The target was a PsbP C-terminal domain-containing protein from Myxococcota.

Target sequence: MRWRLGTWLFLSLITMGCATTGTLQSGVYRGTQTSYQIGSLGPDWTPVTVNQQNDLAWHNETKDAVMHVDSDCDPGLDIPLTALRSHLMIGFTEREVIDEEVVPMDGREALRTHFTAKLDGVPRDILLQILKKDDCVYDFGLITPAGPSFDQALVDFEGMLAGFTTTVSPQ

Starting minibinder sequence: MTFEEFKELVEEAKNGPDVEVTIKTDDYTLEIYAYRRGDDPVFEFFLQPFDDDNDDYFVEYESIDSDDDVEYIYNELFNNQ

In silico complex, binder last:
Amino acid sequence: MRWRLGTWLFLSLITMGCATTGTLQSGVYRGTQTSYQIGSLGPDWTPVTVNQQNDLAWHNETKDAVMHVDSDCDPGLDIPLTALRSHLMIGFTEREVIDEEVVPMDGREALRTHFTAKLDGVPRDILLQILKKDDCVYDFGLITPAGPSFDQALVDFEGMLAGFTTTVSPQ
Amino acid sequence: MTFEEFKELVEEAKNGPDVEVTIKTDDYTLEIYAYRRGDDPVFEFFLQPFDDDNDDYFVEYESIDSDDDVEYIYNELFNNQ
Repeated sequence: MRWRLGTWLFLSLITMGCATTGTLQSGVYRGTQTSYQIGSLGPDWTPVTVNQQNDLAWHNETKDAVMHVDSDCDPGLDIPLTALRSHLMIGFTEREVIDEEVVPMDGREALRTHFTAKLDGVPRDILLQILKKDDCVYDFGLITPAGPSFDQALVDFEGMLAGFTTTVSPQ
Repeated sequence: MTFEEFKELVEEAKNGPDVEVTIKTDDYTLEIYAYRRGDDPVFEFFLQPFDDDNDDYFVEYESIDSDDDVEYIYNELFNNQ
């Protein structure tokens, strides 16, 4: 009912009814608005669809973890990184920010936020990283069970991030 | 928080370039953002209760011109219908 609506930010944006799809081939994502490279993931990360707005998402069954990448070039998203972060936190309850810092990413500054929360009543560790580059916003997320799975999955998430760069067509 | 305290926070948000106010209490976090989206002013209010039984509350406004506007927003945030 009232508090159930809080989960829609990650899962409920299926209202478009049709997927805006891109393809990932040899570590390069090519979509309708954006194109970028990512770092390699290990074999335990299986591609999945979390909602219709994510570019890429993976599930790791052993770590019970989800990782995703989204991008959006809507001019209305040219707002402060902290506001973007707060929009992404809608739907989590009992939130506690563990650490938040500005980090370098692909020649720009990104906001990196680690928090704990409940998602549908289940305790989670969440890491968000948000990059604004060339009129587009890139969201990177890692969601794990609360506890030791986070540190284990973080290694893989960092590997994916470390290989990130935009791959725009010339001109 | 009281209405008068809230009113001062809104006034603070109106007077800066991109302004961010965060207030944490025992019961909730309130975030207020004031920025421009293109040429248009935008004011955003996030009320994030710590209690699992209460929902987040998010509202966005293009203008806050009077004390009546501020009182309306305050009641939306803290005196939920």

All structures and outcomes described here were computed, and none has been tested experimentally.

The first variant, F46Y+F58Y, was predicted to weaken binding. In the parent, initially the starting design, both phenylalanines lay on strands and packed against the target's H87 and I90, with F46 also touching S86. The variant could not be placed reliably on the target, but added hydroxyls may have been costly to bury beside an isoleucine.

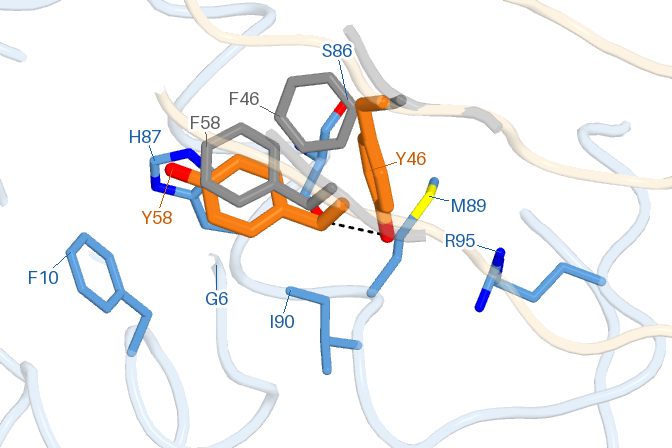
F46Y+F58Y near the target's S86, H87 and I90, with old side chains in gray, new ones in orange and target residues in blue. Dashes in these pictures mark polar contacts in a single prediction; the text follows the consensus of the predictions, so the two can differ.

Predicted binding was also weaker for Y33S+F46S. The parent's Y33, on the second strand, packed against T82 and A83 of a target helix and hydrogen-bonded to R85, S86 and the T82 backbone. No dependable binding geometry emerged, plausibly because two serines could not cover the surface that the rings had.

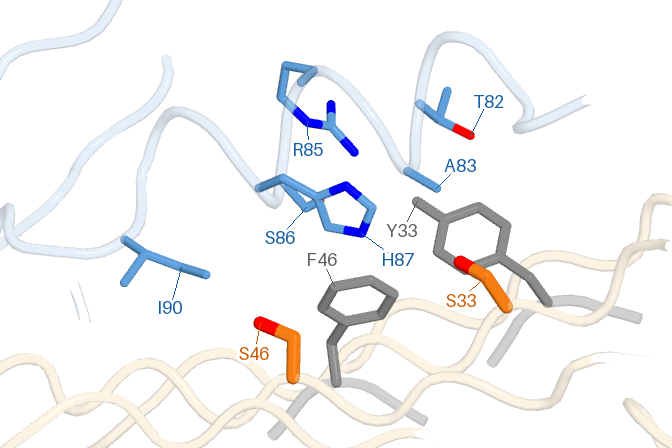
Y33S+F46S beside the target's T82, A83, R85, S86, H87 and I90.

E20M+F46N was predicted to be damaging. Methionine could not be expected to keep the hydrogen bond from the binder's first strand to the target's T82, and asparagine offered a small polar group in place of the F46 ring. Either loss might have mattered, though the new contacts were uncertain.

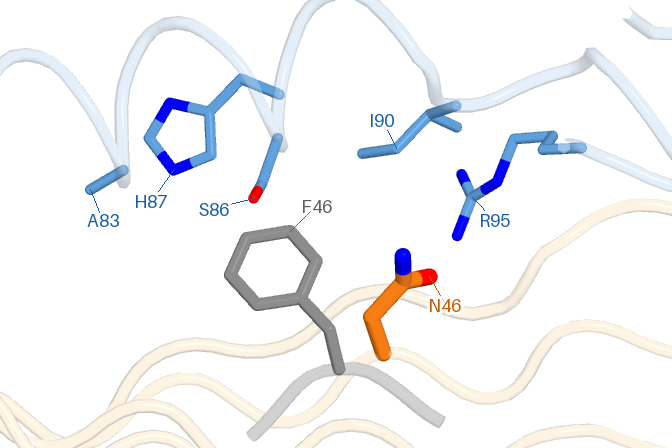
F46N with the target's S86, H87 and I90.

With E44S+Q48R, predicted binding was much weaker. On the parent's third strand, E44 hydrogen-bonded to the target's H87, and Q48 rested against its R95. The variant had no well-defined position, but serine may have been too short to reach the histidine, and arginine may have been repelled by R95.

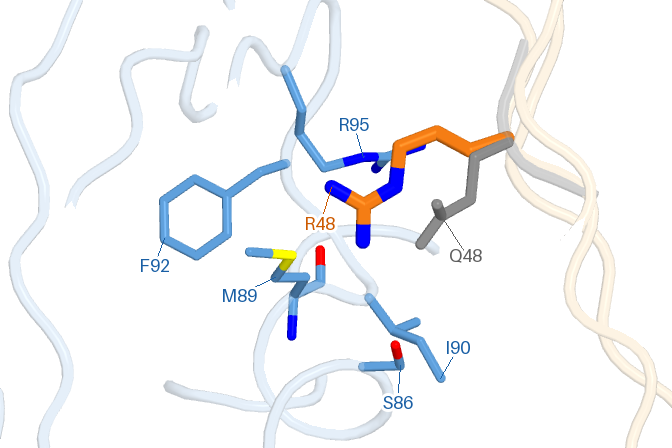
Q48R near the target's M89, I90 and R95, with the variant overlaid on the parent's pose.

The loop substitutions D52N+D53E were predicted to weaken binding. The parent's D52 hydrogen-bonded to the target's T93 and lay against the like-charged E94, while D53 made no lasting contact. Removing that repulsion might have been expected to help, and the uncertain model of the variant did not explain the loss.

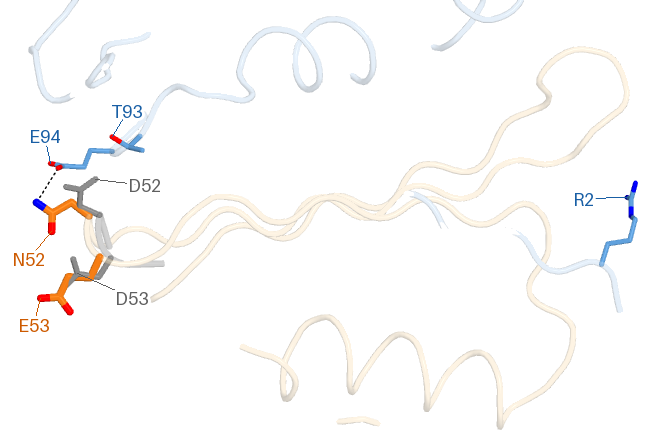
D52N+D53E near the target's T93 and E94.

Y33W+E44L gave weaker predicted binding and no trustworthy pose. Leucine could not reproduce the hydrogen bond to the target's H87, and tryptophan may have been too bulky for the space beside its T82 and A83.

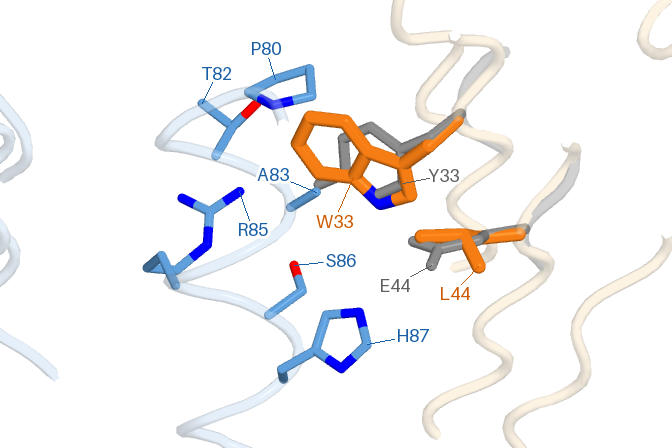
Y33W+E44L near the target's T82, A83 and H87, with the variant overlaid on the parent's pose.

F46Y+D52E was predicted to be damaging, and its placement was again unresolved. Glutamate lengthened the binder's loop side chain while keeping a negative charge near the target's E94. Tyrosine at position 46 had now appeared in two unfavorable variants, which suggested, without proving, that a hydroxyl was unwelcome there.

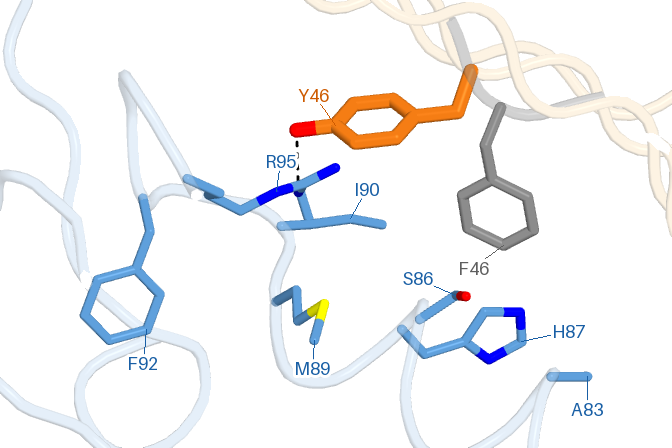
F46Y beside the target's S86, H87 and I90.

E44Q+D55A was predicted to weaken binding greatly. The parent's D55, in a loop, had no stable target contact, so suspicion fell on the loss of charge beside the target's H87. Glutamine can still form hydrogen bonds, but a carboxylate may have been the better partner. Without a credible pose, this remained an inference.

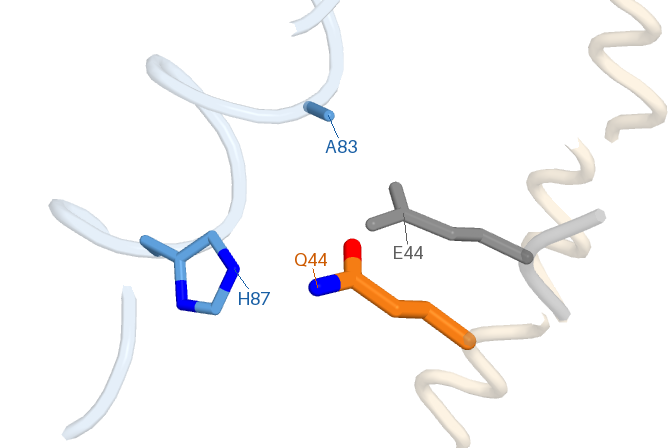
E44Q with the target's A83 and H87.

Predicted binding was much stronger for Y33F+Q48W, which became the parent. F33 gave up the tyrosine's hydrogen bonds but still packed against the target's T82 and A83, so those bonds were apparently dispensable in this combination. Whereas Q48 had touched only the target's R95, W48 also lay against S86, M89 and I90. A broad indole ring suits such a surface of nonpolar side chains bordered by an arginine. That extra packing was a plausible source of the gain, although neither substitution was tried alone.

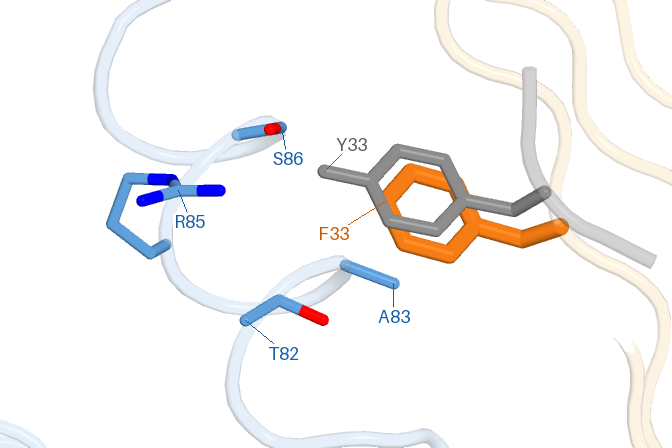
Y33F with the target's T82, A83, R85 and S86.

E44D+N75D was predicted to be advantageous, and both substitutions were carried into the new parent. D44 kept the hydrogen bond to the target's H87 with a shorter, less flexible side chain. Position 75, in the binder's second helix, made no persistent target contact before or after, and the binder's E20 lost its packing against the target's T82. The contacts did not account for the gain, though the result fitted a preference for an acid at position 44.

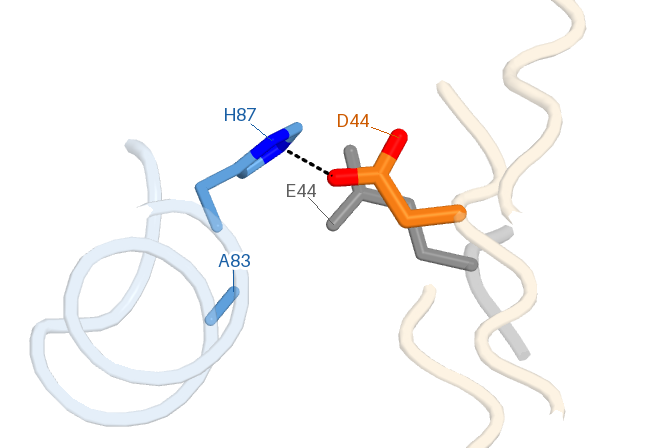
E44D with the target's A83 and H87.

E62F+Y72W was predicted to be severely damaging. The parent's E62, in a loop, only grazed the target's R2, and neither F62 nor either ring at helical position 72 held a target contact. The binder shifted, bringing E20 against the target's T82 and F33 against S86. Its second strand, however, lost the packing of Y35 on the target's L77, the backbone hydrogen bond from R36 to D78 and the salt bridge from R37 to D74. The harm therefore seemed indirect.

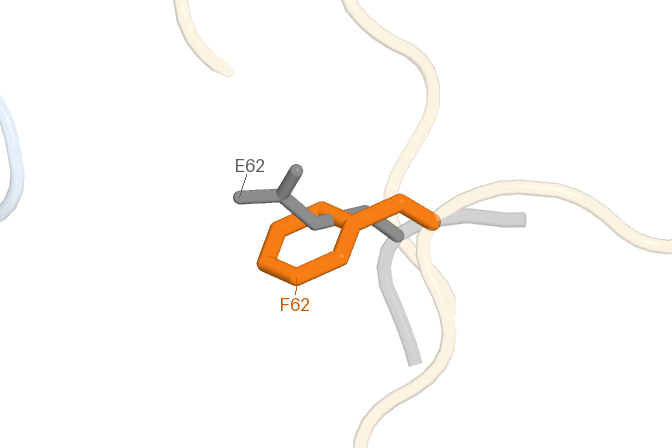
E62F, with the parent overlaid on the new pose and no target residue near enough to draw.

For I23V+R37L, predicted binding was far weaker. Position 23, on the first strand, had no regular target contact in either form. L37 still packed against the target's L77 but could not form the arginine's salt bridge to D74. The binder's Y35 lost the target's L77, R36 lost its backbone bond to D78, and W48 lost I90. Although E20 regained packing on the target's T82, the binder's D18 came near the like-charged D78. The salt bridge may have anchored this end of the interface.

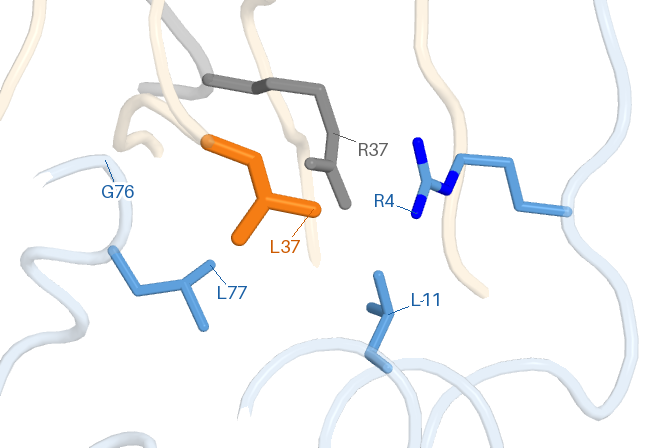
R37L near the target's G76 and L77, with the parent overlaid on the new pose.

T29E+Y72W was predicted to be tolerated, with essentially no change, and the parent was retained. Neither strand position 29 nor helical position 72 engaged the target before or after. Because Y72W did no evident harm here, E62F became the likelier cause of the earlier loss.

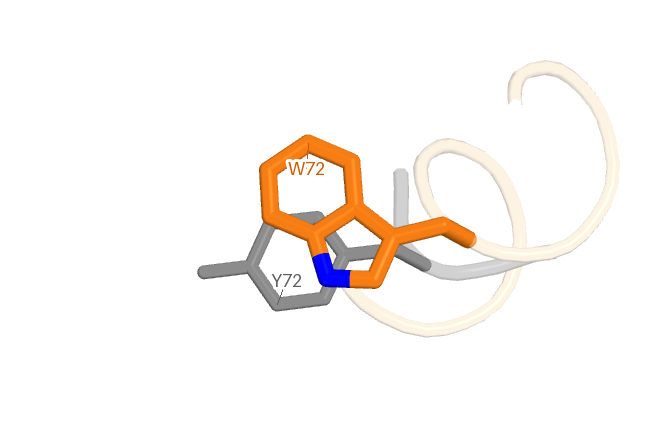
Y72W, with no target residue close enough to be shown.

E60D+Y61H, on the fourth strand, left predicted binding about the same and was not kept. Shortening E60 removed a marginal contact with the target's R2, and neither ring at position 61 touched the target consistently. The binder's D55 gained packing and a salt bridge with the target's R4, without any net benefit.

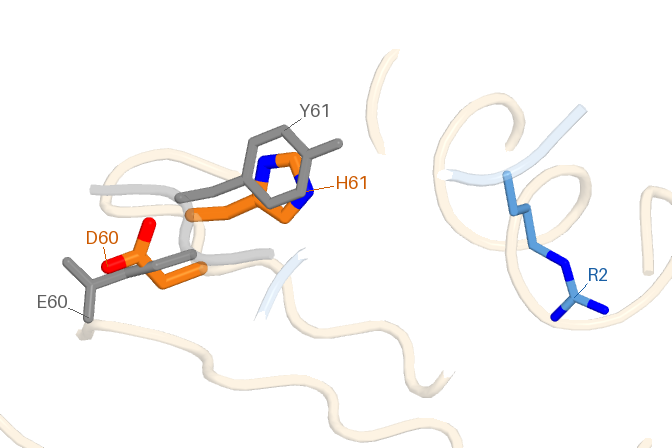
E60D+Y61H near the target's R2.

E60D+S63I was predicted to weaken binding. D60 now brushed the target's H87 instead of R2, and the binder's F33 gained contact with S86, while loop position 63 still had no steady partner on the target. These contacts did not explain the decline. Since E60D had been tolerated alongside Y61H, the hydrophobic loop substitution was the more probable cause.

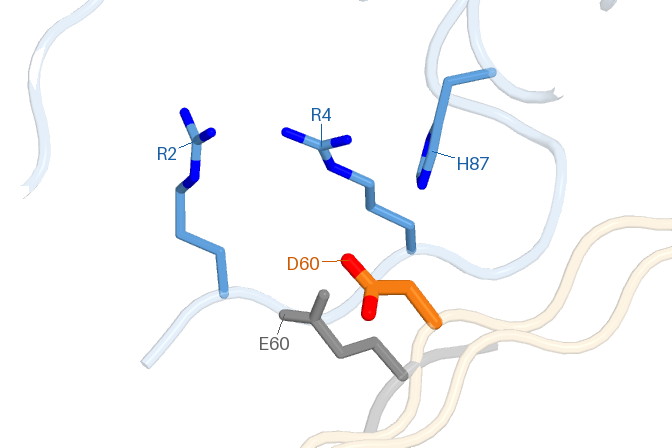
E60D with the target's R2, R4 and H87.

Predicted binding was much weaker with D55E+F58L. Neither acid at loop position 55 made a sustained target contact. F58 had packed against the target's H87 and I90, whereas L58 reached only H87. The binder shifted, and F33 gained contact with the target's S86. Leucine was probably too small to span both of the ring's partners, although a contribution from D55E could not be excluded.

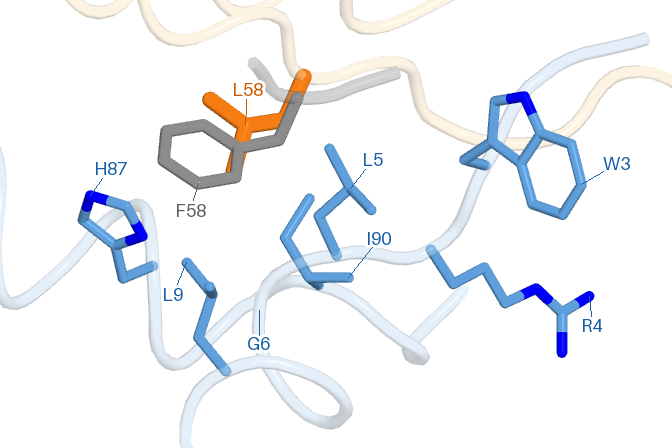
F58L with the target's W3, H87 and I90.

The best design overall carried Y33F+E44D+Q48W+N75D. It had a confidently modelled interface and much stronger predicted binding than the starting design.

Final sequence: MTFEEFKELVEEAKNGPDVEVTIKTDDYTLEIFAYRRGDDPVFDFFLWPFDDDNDDYFVEYESIDSDDDVEYIYDELFNNQ

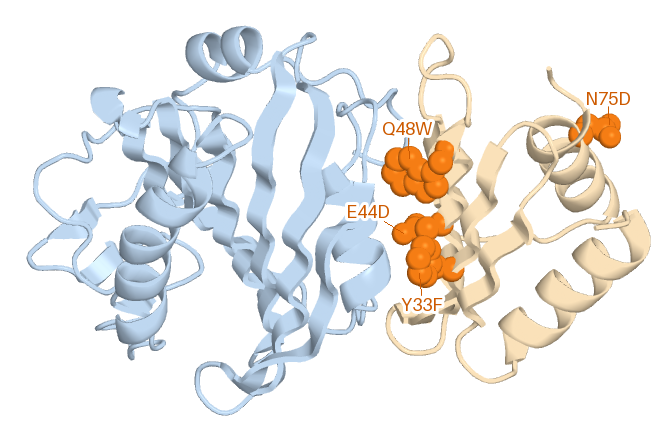
The final complex, with the target in pale blue, the binder in pale orange and the substituted side chains as orange spheres.

The predictions favored a binder whose strands laid aromatic rings along the target's helix and adjoining loops: F33 on T82 and A83, F46 and F58 on H87 and I90, W48 across S86, M89, I90 and R95, and Y35 on L77, I79 and P80. Around these rings, the favored design placed acids at binder positions 20, 31, 44 and 56, facing the target's T82, R85, H87 and R95, respectively. The binder's R37 paired with the target's D74, beside backbone hydrogen bonds from R36 and G38 to the target's D78 and G76.

Because substitutions came in pairs, individual preferences remained inferences. The predictions argued against smaller or more polar side chains at binder positions 46 and 58, serine or tryptophan at 33, a neutral residue at 44, arginine at 48, leucine at 37, replacement of D52, and hydrophobic residues at loop positions 62 and 63.